# Reading an antibody interface with mRNA interferase

The target, a bacterial mRNA interferase: MVDYQWGVFWANLDPARGSEQAGVRPVLVVSVEEVNKVLPVLTVLSLTSLKEGRKIYPVEVFLPASETGLPRDSIAMAYQIRSIAKSRLGEKCGAIVSASLREQIRSAVKLYLDL

The starting antibody Fv: VH: EVQLVESGGGLVQPGGSLRLSCAASGFNLDLYIINWVRQAPGKGLEWVGEIIYFSMKWTTHYAESVKGRFTISRDDSKNSLYLQMNSLKTEDTAVYYCARLQLLPGAVVENEEDSKPWGQGTTVTVSS VL: DIVMTQTPLSLSVTPGQPASISCKSSQSLEASLGHNFLNWVLQKPGQSPQRLIYEATKRASGVPDRFSGSGSGTDFTLKISRVEAEDVGVYYCMQHNSDPTFGQGTKLEIK

The site centered on a target loop containing Arg54, Lys55, Tyr57 and Pro58, with Gln104 and Leu111 on a nearby helix. Antibody residues are labeled heavy or light and numbered sequentially along each chain, while unlabeled residues belong to the target. All structures and binding effects were computed rather than measured, so they may be mistaken.

Each design was built on the best so far, called the parent, and compared with it. Replacements carried forward only when a design became the parent.

## The target's loop and helix

The first design changed heavy Asp30 to Lys and light Asn97 to Phe, giving a large predicted gain and a new parent. Heavy Lys30 rested against Leu111, which the aspartate had only grazed. Light Phe97 kept a backbone hydrogen bond to Lys55 and added packing against Gly53 and Arg54. Light Ser32 left Thr48, while light Glu30 gained a backbone hydrogen bond with Lys51. Extra nonpolar contact from either replacement may have helped.

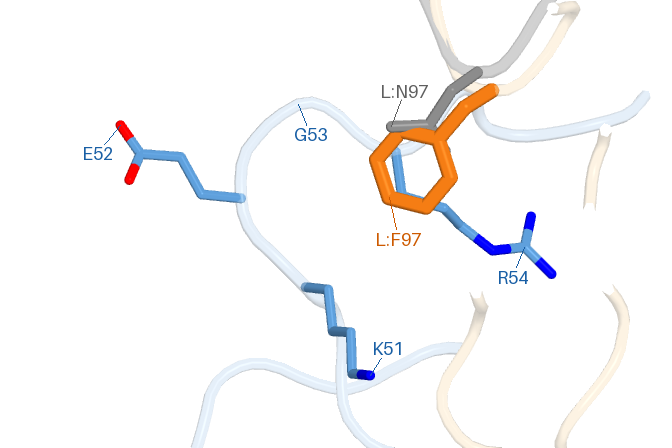
Light Asn97 to Phe near Gly53 and Arg54, with the old side chain gray, the new one orange and target residues blue. The close-ups each come from a single predicted structure, whose polar contacts are dashed; the text follows the consensus of the predictions, so the two can differ.

Changing heavy Leu31 to Asp and light Asp99 to Gln was predicted to diminish binding greatly. The originals had packed against Leu111 and formed a salt bridge with Lys55, respectively. No reliable pose emerged, though a carboxylate would plausibly suit Leu111 poorly.

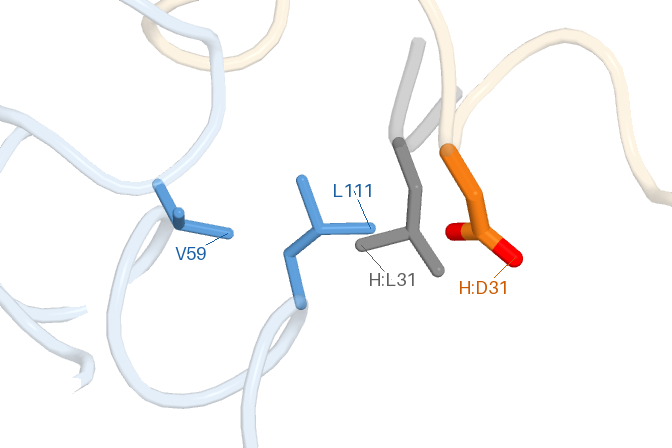
Heavy Leu31 to Asp, overlaid on the parent's pose, near Val59 and Leu111.

Heavy Leu104 to Ile with heavy Val109 to Asp left the score about level. Heavy position 104 traded faint contact with Tyr57 and Val59 for packing against Tyr79, and heavy position 109 had no lasting contact in either form.

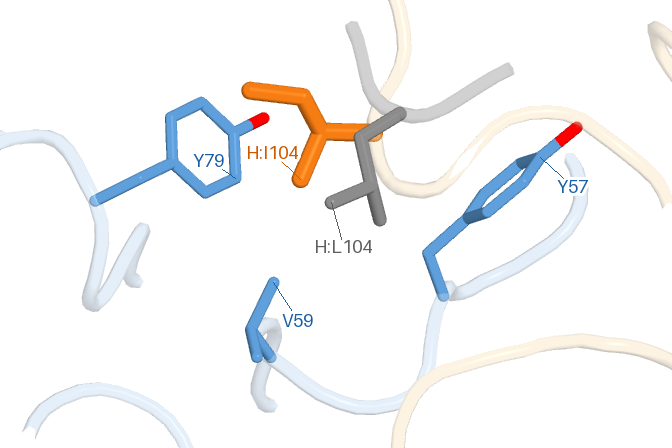
Heavy Leu104 to Ile beside Tyr57, Val59 and Tyr79.

Heavy Leu31 to Met and light Phe37 to Trp made little predicted difference. Methionine reached Val59 as well as Leu111, and tryptophan reached Arg54 as well as Tyr57. Shifts elsewhere may have offset this: heavy Ser55 left Gln104, and light Ser32 moved its hydrogen bond from Ser49 to Arg54.

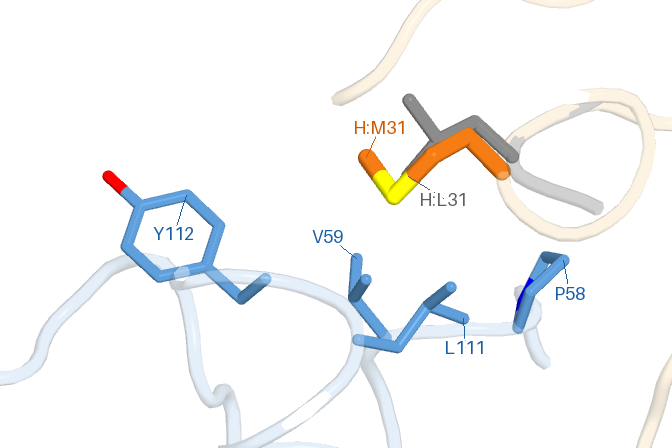
Heavy Leu31 to Met among Pro58, Val59, Leu111 and Tyr112.

With heavy Leu31 to Tyr and light Glu30 to Arg, the design roughly matched the parent. Tyrosine still packed against Leu111 and added a hydrogen bond to its backbone. Light Arg30 kept the bond to Lys51, which ran through the antibody's backbone and so needed no particular side chain.

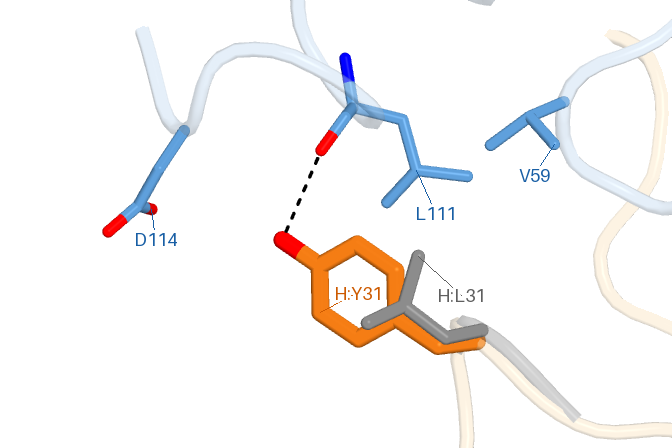
Heavy Leu31 to Tyr near Val59, Leu111 and Asp114.

## Around Lys55 and Tyr57

The design with heavy Ile33 to Glu and light Asp99 to Glu was far inferior by the score. Heavy Glu33 gained a salt bridge to Lys55 but gave up isoleucine's packing against Tyr57, while light Glu99 lost aspartate's bridge to Lys55. The new charge pair may have been poor compensation for nonpolar contact with the ring.

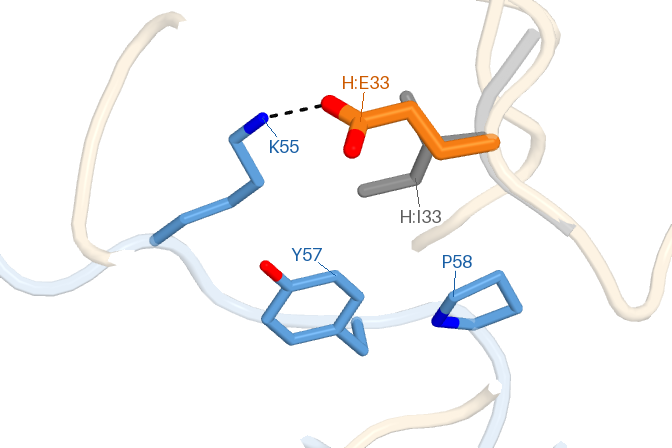
Heavy Ile33 to Glu beside Lys55, Tyr57 and Pro58.

Light Phe37 to Val plus light Phe97 to Ile brought a large predicted loss. Valine no longer reached Tyr57. Isoleucine kept the backbone bond to Lys55 but lost contact with Gly53 and Arg54, and light-chain hydrogen bonds to Ser49 and Lys51 also vanished. The smaller, branched side chains probably could not cover the surface that two rings had.

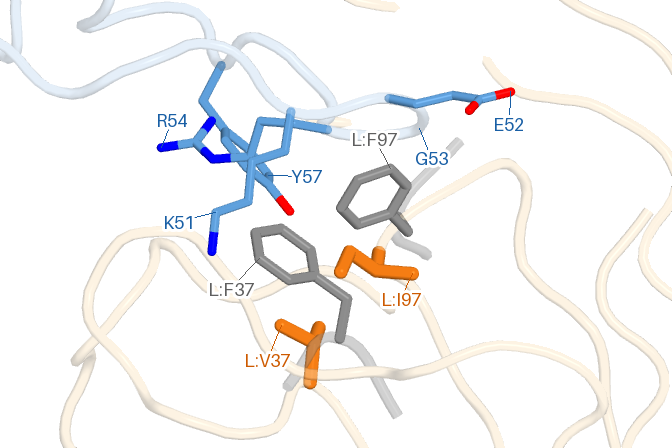
Light Phe97 to Ile and light Phe37 to Val near Gly53, Arg54 and Tyr57.

Combining heavy Leu31 to Asp with heavy Ile33 to Thr was expected to give a much weaker binder. Both put polar groups where hydrocarbon had met the target, at Leu111 and at Lys55 and Tyr57, respectively. Lost hydrophobic packing is a reasonable guess, but the complex could not be modeled reliably.

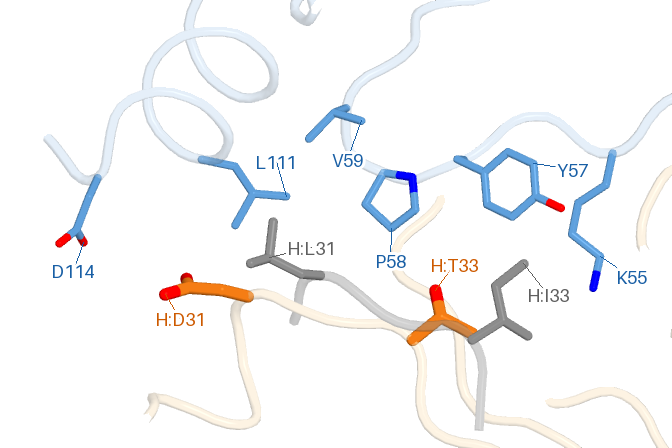
Heavy Ile33 to Thr and heavy Leu31 to Asp with Lys55, Tyr57 and Leu111.

Heavy Lys30 to Val and heavy Glu50 to Trp also produced a large predicted loss. Valine preserved contact with Leu111, whereas tryptophan gave up the salt bridge to Lys55 and found no steady partner. That made the missing acid the likelier cause.

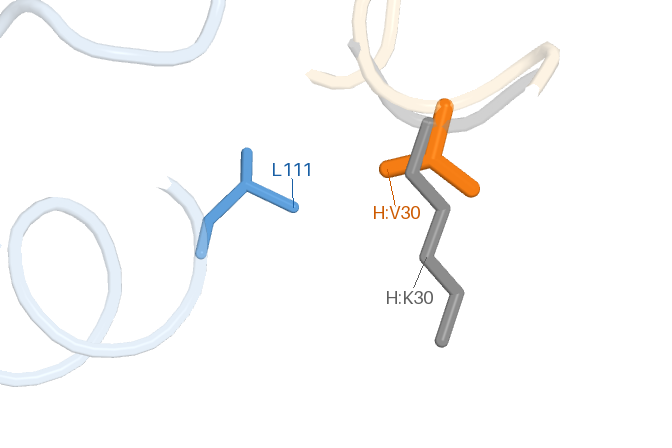
Heavy Lys30 to Val beside Leu111.

When heavy Glu50 to Trp was paired with heavy Leu103 to Ser, the design was inferior by the score. Heavy Ser103 made a backbone hydrogen bond to Tyr57, which leucine had only brushed, but the Lys55 bridge was again absent. The repeat strengthened the case for heavy Glu50.

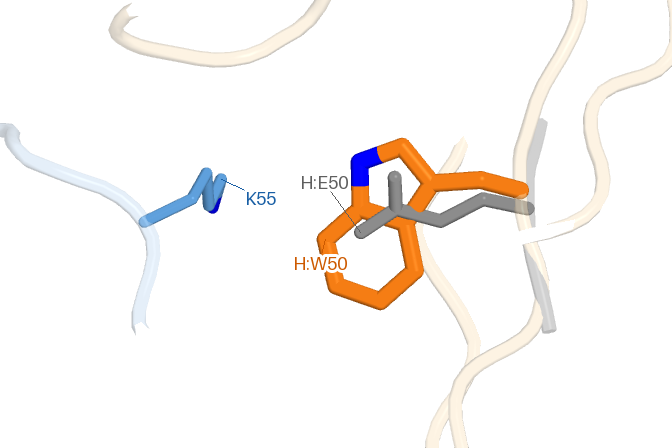
Heavy Glu50 to Trp beside Lys55.

Heavy Leu103 to Val and light Phe37 to Lys left predicted binding about the same. Heavy position 103 stayed at the fringe of Tyr57, and lysine kept little of phenylalanine's contact with it. The ring at light 37 thus looked dispensable, hinting that light Phe97 mattered more when both were replaced.

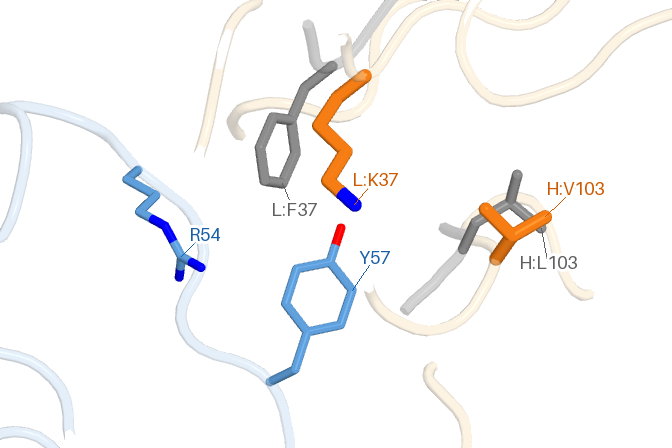
Light Phe37 to Lys and heavy Leu103 to Val near Arg54 and Tyr57.

Heavy Glu50 to Arg with heavy Leu104 to Gly was predicted to diminish binding sharply. The modeled pose was too uncertain to read. Arginine could have repelled Lys55 where glutamate had attracted it, while glycine removed a side chain that had skimmed Tyr57 and Val59.

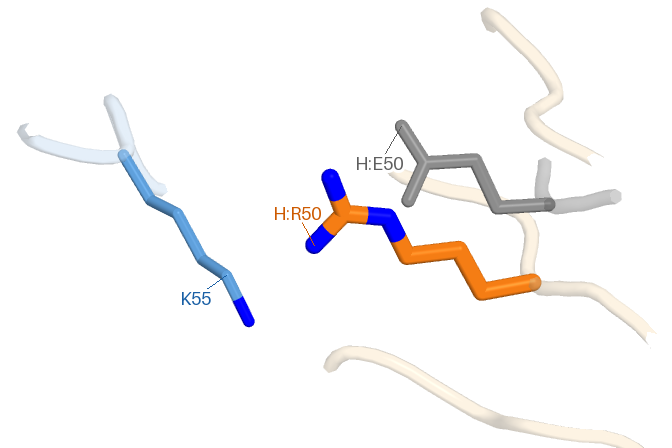
Heavy Glu50 to Arg with Lys55.

## Beside Leu111

After heavy Leu31 to His and heavy Leu103 to Met, the score hardly moved. Histidine maintained packing against Leu111, and methionine, like leucine, only grazed Tyr57. Heavy position 31 apparently accepted some polarity.

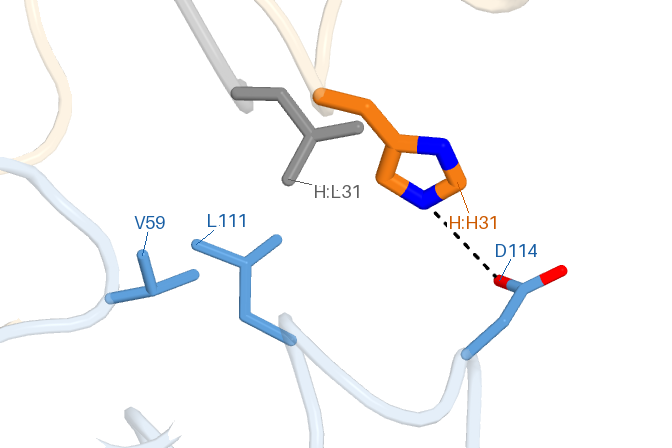
Heavy Leu31 to His near Val59, Leu111 and Asp114.

Heavy Leu31 to Trp together with light Phe37 to Asn was far inferior by the score. The parent's residues had touched Leu111 and Tyr57, respectively, but no dependable pose showed what followed. Tryptophan may have been too bulky, though the asparagine could also have contributed.

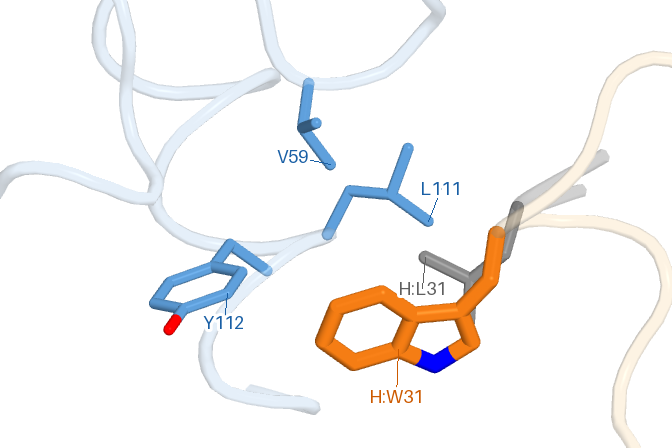
Heavy Leu31 to Trp with Val59, Leu111 and Tyr112.

## From Arg54 to Pro58

Heavy Phe54 to Val and light Asp99 to Ile yielded a large predicted gain, and this design became the parent. Valine packed against Ile56 as phenylalanine had, while isoleucine abandoned the salt bridge to Lys55. Heavy Ile33 picked up Pro58, and heavy Ser55 lost its packing against Gln104. These contacts did not readily explain the gain, but the bridge from light Asp99 was evidently expendable.

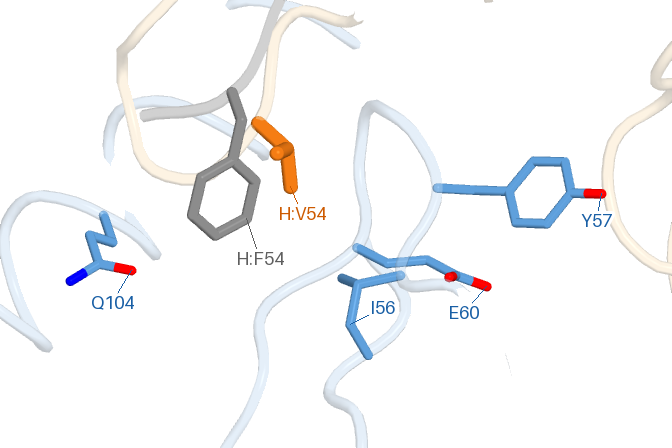
Heavy Phe54 to Val near Ile56, Tyr57, Glu60 and Gln104.

On its own, light Ala31 to Asp was predicted to boost binding, making this design the parent. Alanine had only brushed Lys51, whereas aspartate formed a salt bridge with Arg54. An acid likely complemented this positively charged stretch of the loop.

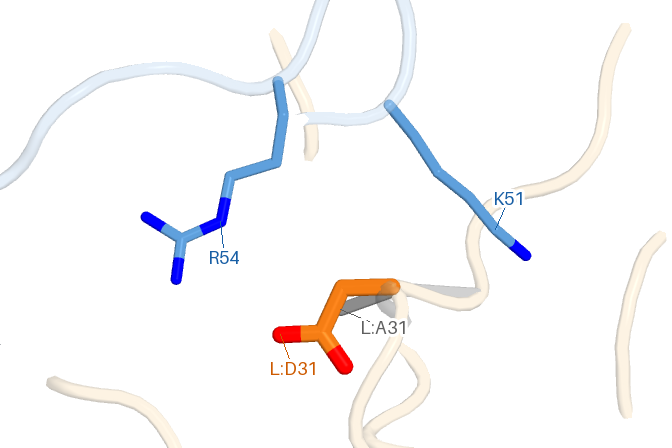
Light Ala31 to Asp beside Lys51 and Arg54.

Heavy Ile33 to Val was expected to bind about as well as the parent. Although one carbon smaller, valine still met Lys55, Tyr57 and Pro58, suggesting that either branched hydrocarbon fitted there.

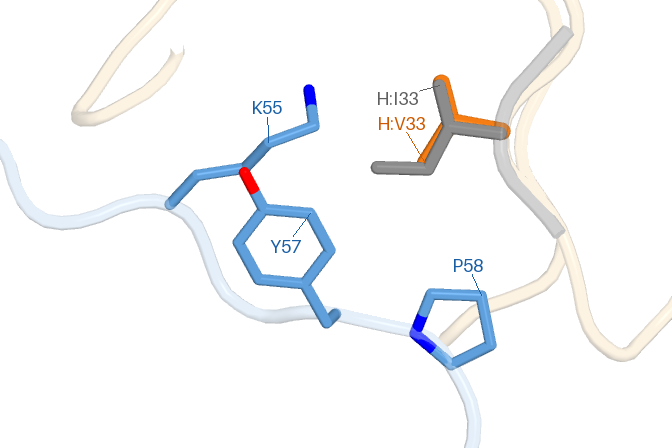
Heavy Ile33 to Val with Lys55, Tyr57 and Pro58.

## The whole interface

The best design carried heavy Asp30 to Lys, heavy Phe54 to Val, light Ala31 to Asp, light Asn97 to Phe and light Asp99 to Ile. Its interface was modeled with confidence, and it was expected to be a much stronger binder than the start.

Its sequence: VH: EVQLVESGGGLVQPGGSLRLSCAASGFNLKLYIINWVRQAPGKGLEWVGEIIYVSMKWTTHYAESVKGRFTISRDDSKNSLYLQMNSLKTEDTAVYYCARLQLLPGAVVENEEDSKPWGQGTTVTVSS VL: DIVMTQTPLSLSVTPGQPASISCKSSQSLEDSLGHNFLNWVLQKPGQSPQRLIYEATKRASGVPDRFSGSGSGTDFTLKISRVEAEDVGVYYCMQHFSIPTFGQGTKLEIK

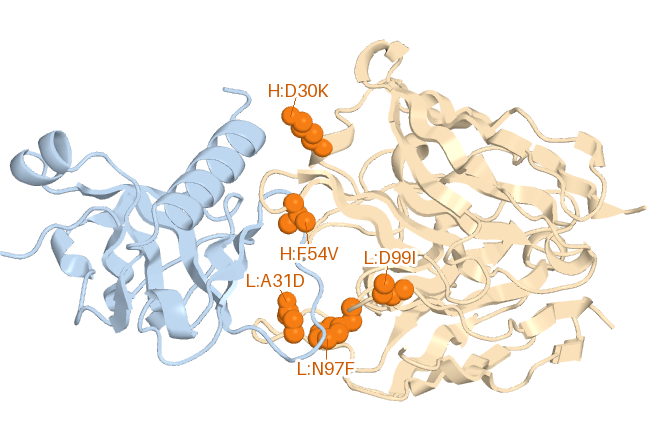
The final complex, with the target pale blue, the antibody pale orange and side chains that differ from the start as orange spheres.

Overall, the predictions favored well-placed acids facing the basic loop: heavy Glu50 for Lys55 and light Asp31 for Arg54, with none required at light 99. Around these they favored packing, from an aromatic ring at light 97 over Gly53 and Arg54, and from Ile or Val at heavy 33 against Lys55, Tyr57 and Pro58. Leu111 was covered by heavy Lys30 and heavy Leu31, with Met, Tyr or His tolerated at the latter. Heavy Val54 and light Ile99 were favored as a pair.

The predictions argued against Trp or Arg at heavy 50, Asp or Trp at heavy 31, polar residues at heavy 33, and losing the rings at light 37 and 97 together, although each warning came from paired replacements.